The target is 2-C-methyl-D-erythritol 4-phosphate cytidylyltransferase from Sphingobacterium.

Target sequence: MNFVIIVAAGTGSRMNSDLPKQFLDINGVPVIMHTIDCFQQSSVISEVILIISKEMEQFWMDLCLKRQYNTAVHLAFGGSTRFESVKNGLAYIQENFELRTSDYIAVHDGARPIVSDSLIARAFQGAYTHKAIVLAQKSIESVRVGNSTSNSATDRNHIWLVQTPQVFHADLLLQAYRQKEDPLFTDDASVVEKMGNRIYIVEGDAKNIKITYPQDLQIAQFYLNLIKK

Starting minibinder: MDEYSVNAVREVIRLFETKPGATALSDVRMIFFATKDYENRKVMYEAYLIVFKYYPDPSERGKGIKELRELLEEVKAS

Computed backbone of the complex, before any changes:
């Protein structure tokens, strides 16, 4: 089986909105519903686990009623950090499914509503071969390393900007999340990498943006309109 | 429609009587999403809210069952 954990427990403080960013609309549909539908409609995904904050459960259920959203997904609840939220999603999978050596788990940002079926399929194909993969793109910008008063150029041809989904063999990801949380963990791949595992890169997609700032909603709307004709 | 909601609310009562609170809440969420008719979904949302209110504390389960039975009688009367 192929699982996806969609992480949507954050507050989205950079959006300057009372409502968490994953619940803001694009084309009259909440960001998180666009994201869920990408995976629910995928030919390769077996089960979707949505992670939201506990205090948002009733809001989510009310939103599903009011928007007549009929897609059934498993619901699990976030912790105080993204690490704990993913760990809670993994615990949900272990408690509700009999995992097998052929099973894979993707972790995906709830604020990335534009992920094609072909991109999802390529990510899983990479994981079937390499056990641990990230989607990433090379930087098109020059890159400097350091701080505002002390920095130097680096070779941007060796810089990869990571996206999600990140896909792992289920046993590997479960074992990785038994580790103690570490400030150096920046994504799911960094958790797996800490155990000494190699991370394989699959080329991502420029349209697979993470909604972070208010203008990203309009950018996402533009991309969605292009792919819908 | 009313017949669907009558049967579904009875099932929610059975789940909340016989299962751990968190498991019953999860099952009720699944019933809500499986319910396609909007008017029946509104009833299932009411049932969800009742279970959500009382599921954390086993000593309050009786209150939740009472409220679910009141909902059941309202559905039967409509």
């Amino acid at each position: 089986m192929n699982f996806v954990i969609i992480v949507a427990a954050g507050t989205g403080s950079r959006m300057n909105s009372d409502l968490p960013k994953q619940f803001l609309d694009i084309n009259g549909v909440p960001v998180i519903m666009h994201t869920i539908d990408c995976f629910q409609q995928s030919s390769v995904i077996s089960e979707v686990i949505l992670i939201i904050s506990k205090e948002m459960e009733q809001f989510w259920m009310d939103l599903c009623l009011k928007r007549q959203y009929n897609t059934a997904v498993h619901l699990a609840f976030g912790g105080s950090t993204r690490f704990e939220s993913v760990k809670n999603g993994l615990a949900y999978i272990q408690e509700n499914f009999e995992l097998r050596t052929s099973d894979y788990i993707a972790v995906h940002d709830g604020a990335r509503p534009i992920v094609s079926d072909s991109l999802i399929a390529r990510a899983f194909q990479g994981a079937y071969t390499h056990k641990a993969i990230v989607l990433a793109q090379k930087s098109i910008e020059s890159v400097r390393v350091g701080n505002s008063t002390s920095n130097s150029a680096t070779d941007r041809n060796h810089i990869w900007l990571v996206q999600t989904p990140q896909v792992f063999h289920a046993d590997l990801l479960l074992q990785a999340y038994r580790q103690k949380e570490d400030p150096l963990f920046t994504d799911d791949a960094s958790v797996v990498e800490k155990m000494g595992n190699r991370i394989y890169i699959v080329e991502g997609d420029a349209k697979n943006i993470k909604i972070t700032y208010p203008q990203d909603l309009q950018i996402a709307q533009f991309y969605l309109n292009l792919i819908k004709k | 429609m009313d017949e669907y909601s009558v049967n579904a609310v009875r099932e929610v009562i059975r789940l909340f009587e016989t299962k751990p609170g968190a498991t019953a809440l999860s099952d009720v969420r699944m019933i809500f999403f499986a319910t396609k008719d909007y008017e029946n979904r509104k009833v299932m949302y009411e049932a969800y809210l009742i279970v959500f209110k009382y599921y954390p504390d086993p000593s309050e389960r009786g209150k939740g069952i009472k409220e679910l039975r009141e909902l059941l009688e309202e559905v039967k009367a409509s």

All structures and binding outcomes here are computed predictions, not measurements.

## Round 1: positions 5, 26 and 41

The binder takes three swaps: S to L at position 5, S to E at position 26 and R to K at position 41. S5 in helix 1 makes no lasting target contact, S26 in helix 2 grazes target Y92, and R41 in helix 3 hydrogen-bonds to target N70 and the backbone of Y69.

The variant's predicted affinity rises above that of the start, so it becomes the template, the best design so far and the base for further swaps. E26 packs against target Y92 and hydrogen-bonds to it, plausibly because glutamate reaches farther than serine. K41 keeps the bond to target N70, loses the one to Y69 and rests on L65. Binder F33 also gains contact with target N70, while binder L5 stays off the interface. No single swap can take the credit.

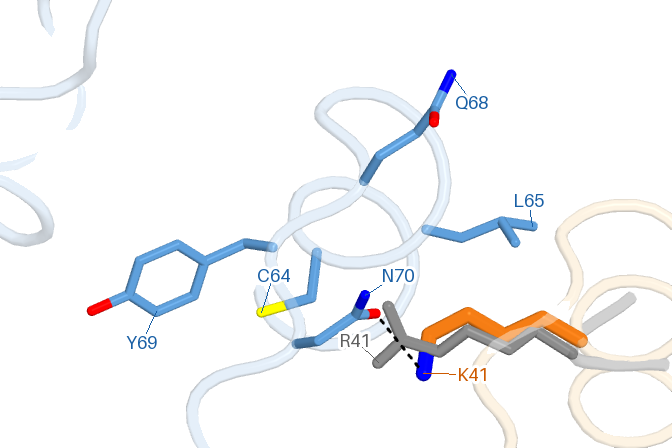
R to K at position 41, with the old side chain gray, the new one orange and target residues, including L65, Y69 and N70, blue. Dashes in these pictures mark polar contacts in a single prediction; the text follows the consensus of the predictions, so the two can differ.

## Round 2: positions 10, 74 and 76

The swaps are R to K at position 10 in helix 1, and E to K at position 74 and K to L at position 76 in helix 4. None of the old residues steadily touches the target.

Introduced together, they have essentially no predicted effect on binding, and the template stays. The new side chains are also off the interface, which probably explains the result.

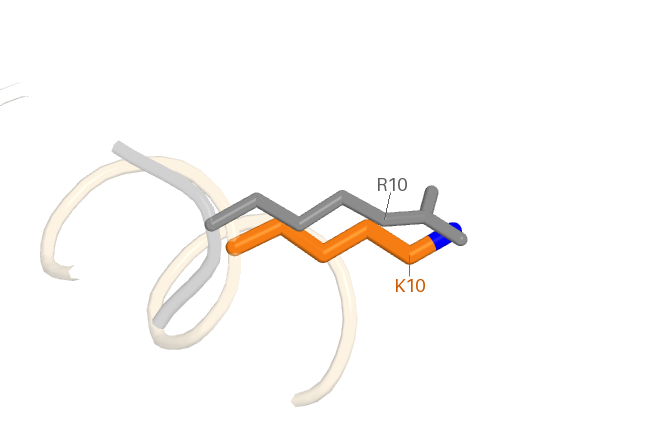
R to K at position 10, with no target residue near enough to draw.

## Round 3: positions 33, 34 and 74

This round combines F to Q at position 33, A to K at position 34 and E to K at position 74. In helix 2, F33 lies against target M61, C64, N70, T71 and A72. Binder A34 and E74 have no regular target partner.

With these swaps, the hold on the target is expected to strengthen, and all three enter the template. Q33 still packs against target M61 and A72 and adds a hydrogen bond to the backbone of V73. K34 reaches target A72, while K74 makes no steady contact. Nearby, binder R29 gains packing on target E57, and the backbone of binder K36 bonds to target N70. A loop with accessible backbone may suit an amide better than a phenyl ring, though that swap is not isolated.

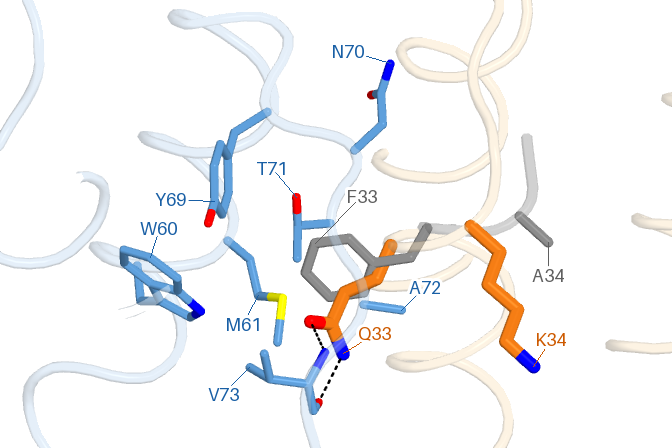
F to Q at position 33 and A to K at position 34, beside target M61, N70, A72 and V73.

## Round 4: positions 30, 34 and 45

Here the swaps are M to H at position 30, K to I at position 34 and Y to E at position 45. M30 touches target H74, K34 touches target A72, and Y45 in helix 3 covers target M61, D62 and L65.

When they are modelled, the complex is greatly destabilized, and the template stands. No reliable structure emerges to show new contacts. One likely cost is that E45 replaces an aromatic cover for hydrophobic residues with a negative charge beside target D62.

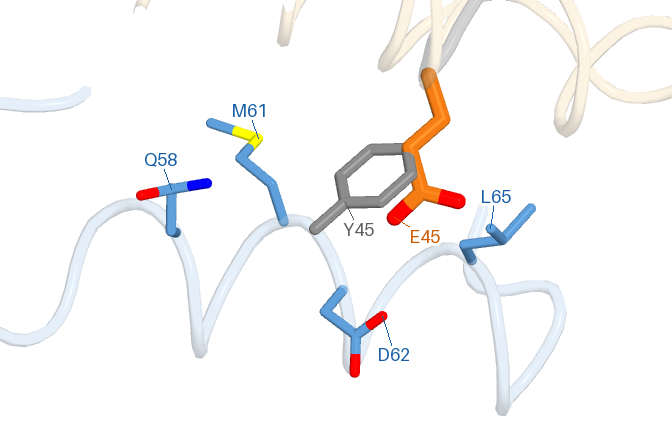
Y to E at position 45, laid onto the template's pose near target Q58, M61, D62 and L65.

## Round 5: positions 29, 30 and 42

The binder receives R to W at position 29, M to H at position 30 and K to R at position 42. R29 in helix 2 forms a salt bridge with target E57 and lies along M61, L75 and F77. Binder M30 meets target H74, and K42 in helix 3 meets target L65.

The set sharply weakens predicted binding and is dropped, yielding no dependable placement. Tryptophan cannot keep the salt bridge, which may matter, but H30, shared with round 4, is also a suspect.

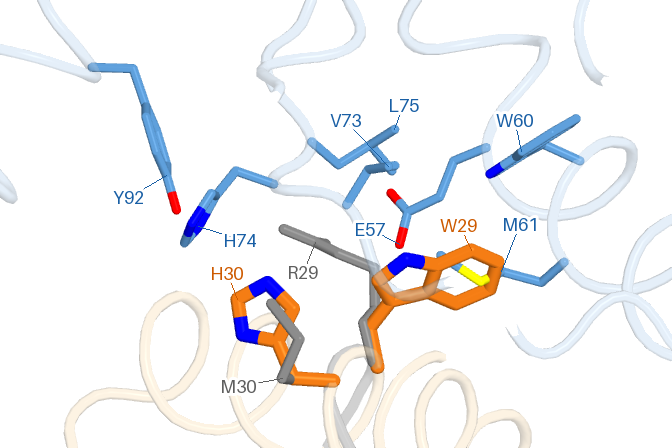
R to W at position 29 and M to H at position 30, on the template's pose near target E57, M61, H74 and L75.

## Round 6: positions 29 and 41

R to Y at position 29 comes with K to M at position 41. R29 pairs with target E57, while K41 rests on target L65 and bonds to N70.

Predicted affinity sinks far below that of the template, which is kept. The bound arrangement is uncertain, but tyrosine has no positive charge and methionine no amine, so lost polar interactions are a reasonable explanation.

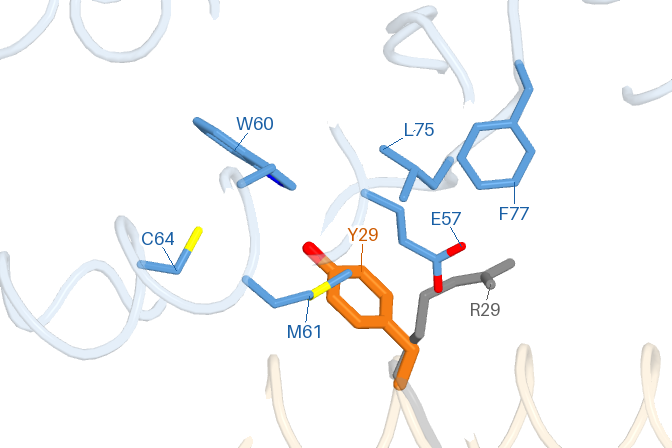
R to Y at position 29, on the template's pose among target E57, M61, L75 and F77.

## Round 7: positions 25, 36 and 48

The swaps are L to H at position 25, K to S at position 36 and Y to I at position 48. L25 in helix 2 brushes target E57, and the loop residue K36 contacts target N70. Y48 in helix 3 hydrogen-bonds to target E57 and leans on M61.

In this binder, they severely impair computed binding and are discarded. No trustworthy complex results. Isoleucine lacks tyrosine's reach and hydroxyl, making position 48 a plausible cause, whereas serine could in principle keep the backbone bond at 36.

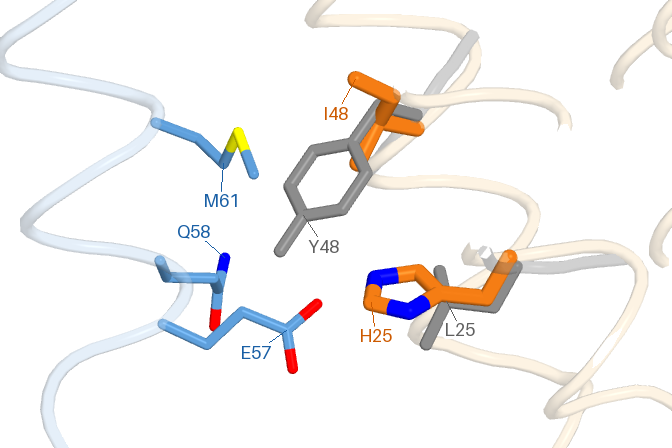
Y to I at position 48 and L to H at position 25, on the template's pose beside target E57, Q58 and M61.

## Round 8: positions 40 and 76

N to D at position 40, in helix 3, accompanies K to L at position 76. Neither old residue has a persistent target contact.

With both applied, binding is expected to strengthen, and this variant becomes the template. Neither new residue engages the target, so the contacts do not explain the gain. L76 also appears in the neutral round 2, which hints at D40, but the differing backgrounds leave this open.

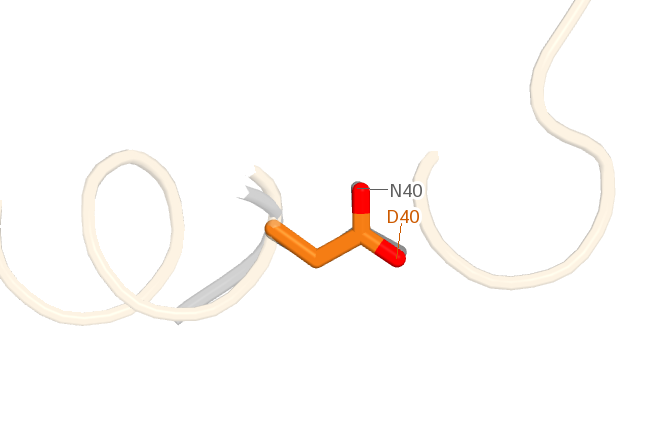
N to D at position 40, with no target residue close enough to show.

## Round 9: positions 33 and 38

This round pairs Q to I at position 33 with Y to F at position 38. Q33 touches target A72 and bonds to the backbone of V73. Y38 in helix 3 sits against target L65 and Q68.

The modelled complex is strongly destabilized, and the template is unchanged. New contacts cannot be assigned. Isoleucine forfeits the side-chain hydrogen bond and favors helices less, though losing the hydroxyl at 38 may also contribute.

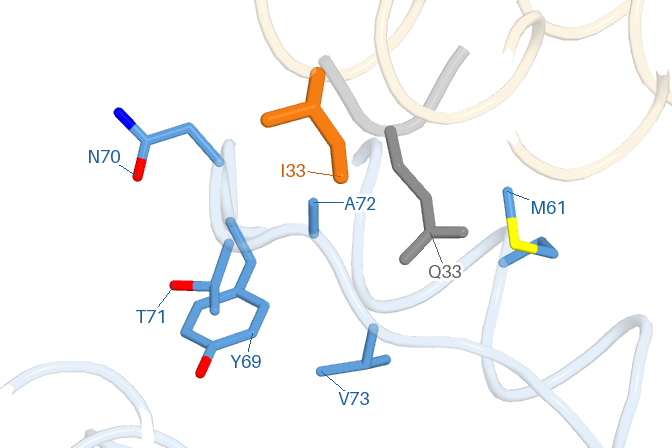
Q to I at position 33, near target M61, A72 and V73.

## Round 10: positions 25, 38 and 41

The binder takes L to V at position 25, Y to F at position 38 and K to L at position 41. L25 only skims target E57. Y38 and K41 both contact target L65, and they reach target Q68 and N70 respectively.

These swaps greatly weaken predicted binding and are not kept. The binder finds no convincing position. Two of the swaps remove polar groups near the target's loop, suggesting that hydrophobic packing alone may not suffice there.

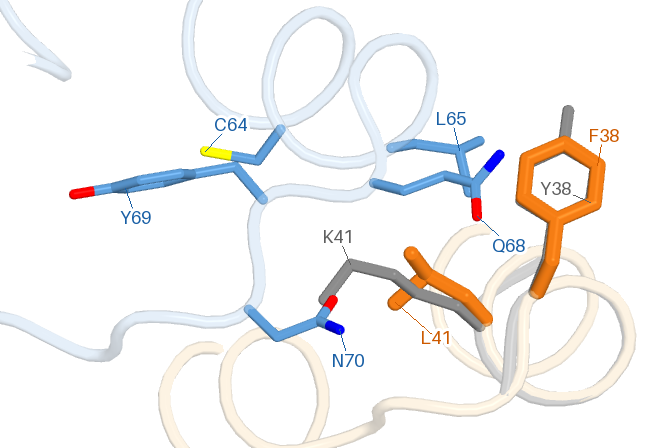
K to L at position 41 and Y to F at position 38, on the template's pose by target L65, Q68 and N70.

## Round 11: positions 32 and 38

F to L at position 32 joins Y to H at position 38. F32 in helix 2 presses on target M61, C64 and L65, and Y38 on target L65 and Q68.

Computed affinity falls far below the template's, and both swaps are dropped. The geometry is unresolved, but two smaller side chains probably cover the patch around target L65 less fully.

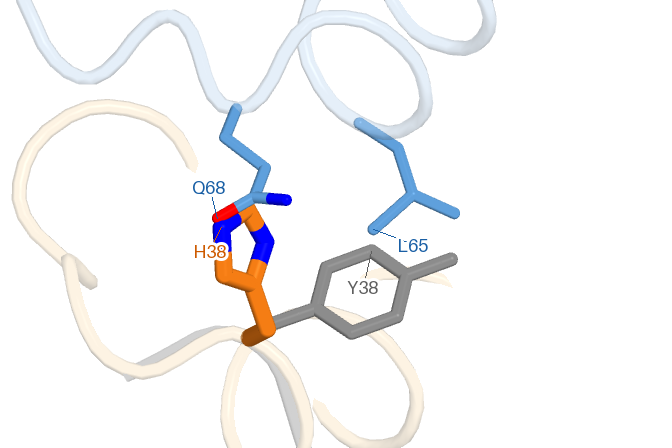
Y to H at position 38, on the template's pose next to target L65 and Q68.

## Round 12: positions 26, 29 and 32

The swaps, all in helix 2, are E to R at position 26, R to E at position 29 and F to L at position 32. E26 bonds to target Y92, R29 pairs with target E57, and F32 covers target M61, C64 and L65.

Together they badly impair predicted binding, so the template remains. No credible complex is available to inspect. E29 would face target E57 with a like charge, a likely penalty, although L32, shared with round 11, could matter too.

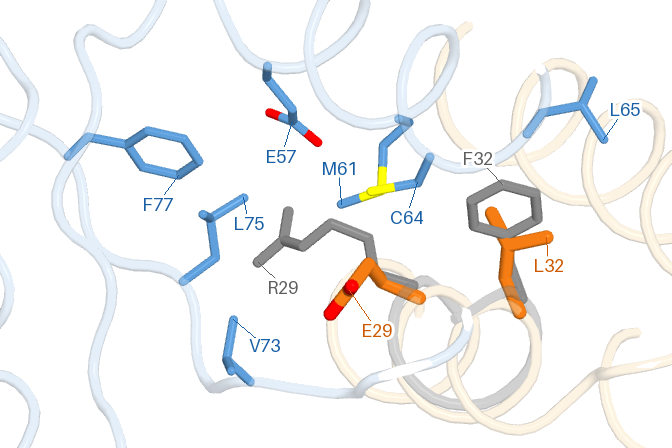
R to E at position 29 and F to L at position 32, on the template's pose near target E57, M61, C64 and L65.

## Round 13: positions 38, 41 and 42

Helix 3 receives Y to V at position 38, K to R at position 41 and K to A at position 42. All three old residues touch target L65.

The hold on the target is expected to weaken greatly, and the set is rejected. No clear binding mode appears. The starting design accommodates R41, so suspicion falls more on the short side chains at 38 and 42, which may leave target L65 exposed.

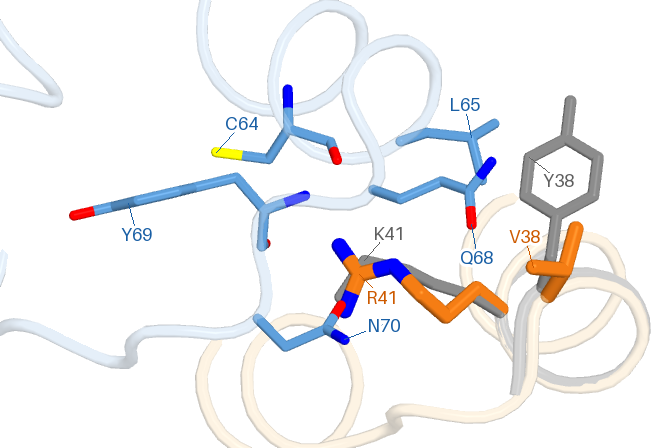
K to R at position 41 and Y to V at position 38, on the template's pose beside target L65, Q68 and N70.

## Round 14: positions 26 and 33

E to S at position 26 and Q to F at position 33 restore two starting residues. E26 hydrogen-bonds to target Y92, and Q33 to the backbone of target V73.

The modelled complex is destabilized, though less drastically than in round 13, and the template holds. S26 hardly reaches target Y92. F33 packs against target M61, C64 and A72, while binder K34 loses its contact with A72. Both hydrogen bonds vanish, suggesting that together they are worth more than the ring's extra packing.

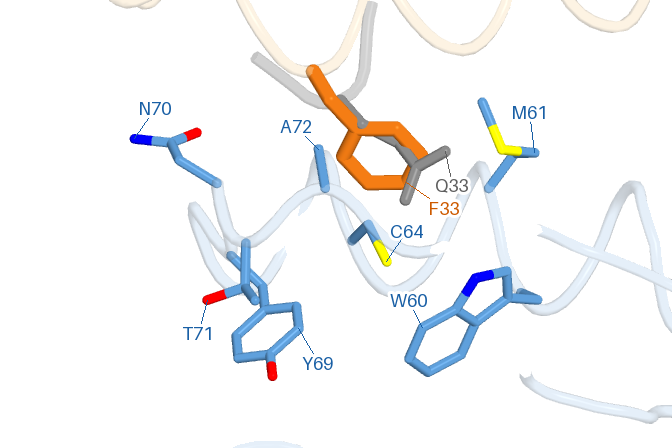
Q to F at position 33, among target M61, C64, N70 and A72.

## Round 15: positions 42 and 52

K to Y at position 42 comes with F to I at position 52, both in helix 3. K42 touches target L65, and F52 lies across target E57 and Q58.

The pair weakens predicted binding by a wide margin and is not adopted. Without a reliable structure, the reasons are tentative: tyrosine may crowd a space that suits flexible lysine, and isoleucine may not replace a broad ring.

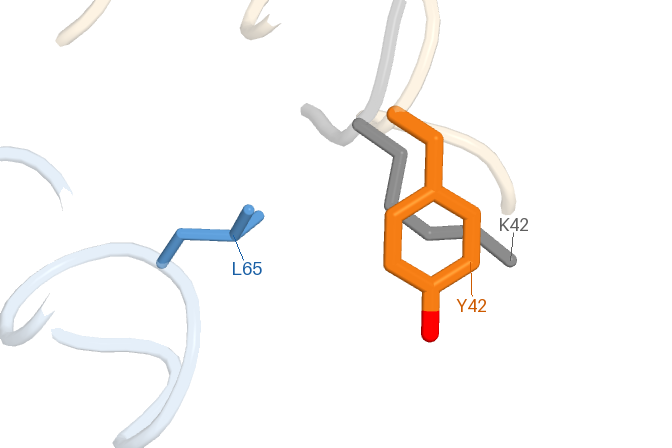
K to Y at position 42, on the template's pose against target L65.

## What this target wants

The best design is the template from round 8, predicted to bind far better than the start. It carries L5, E26 and K41 from round 1, Q33, K34 and K74 from round 3, and D40 and L76 from round 8.

Final sequence: MDEYLVNAVREVIRLFETKPGATALEDVRMIFQKTKDYEDKKVMYEAYLIVFKYYPDPSERGKGIKELRELLEKVLAS

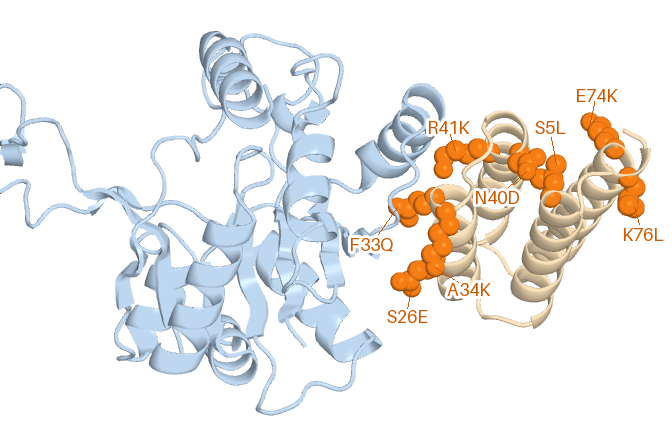
The whole final complex, with the target pale blue, the binder pale orange and side chains that differ from the start as orange spheres.

The predictions favor a binder whose helices 2 and 3 cover target M61, C64 and L65, using aromatic F32, Y38 and Y45 and the long chains of K41 and K42. Around target E57 and Q58, they favor a positive R29, a hydrogen-bonding Y48, and packing from L49 and F52. At the edges they favor polar partners: E26 for target Y92, Q33 for the backbone of target V73, and K41 and the K36 backbone for target N70.

Because every round combines swaps, these preferences are inferences about individual positions. The predictions argue against shrinking the interface aromatics, removing or reversing the charge at 29, placing an acid at 45, and trading the hydrogen-bonding side chains for purely hydrophobic ones.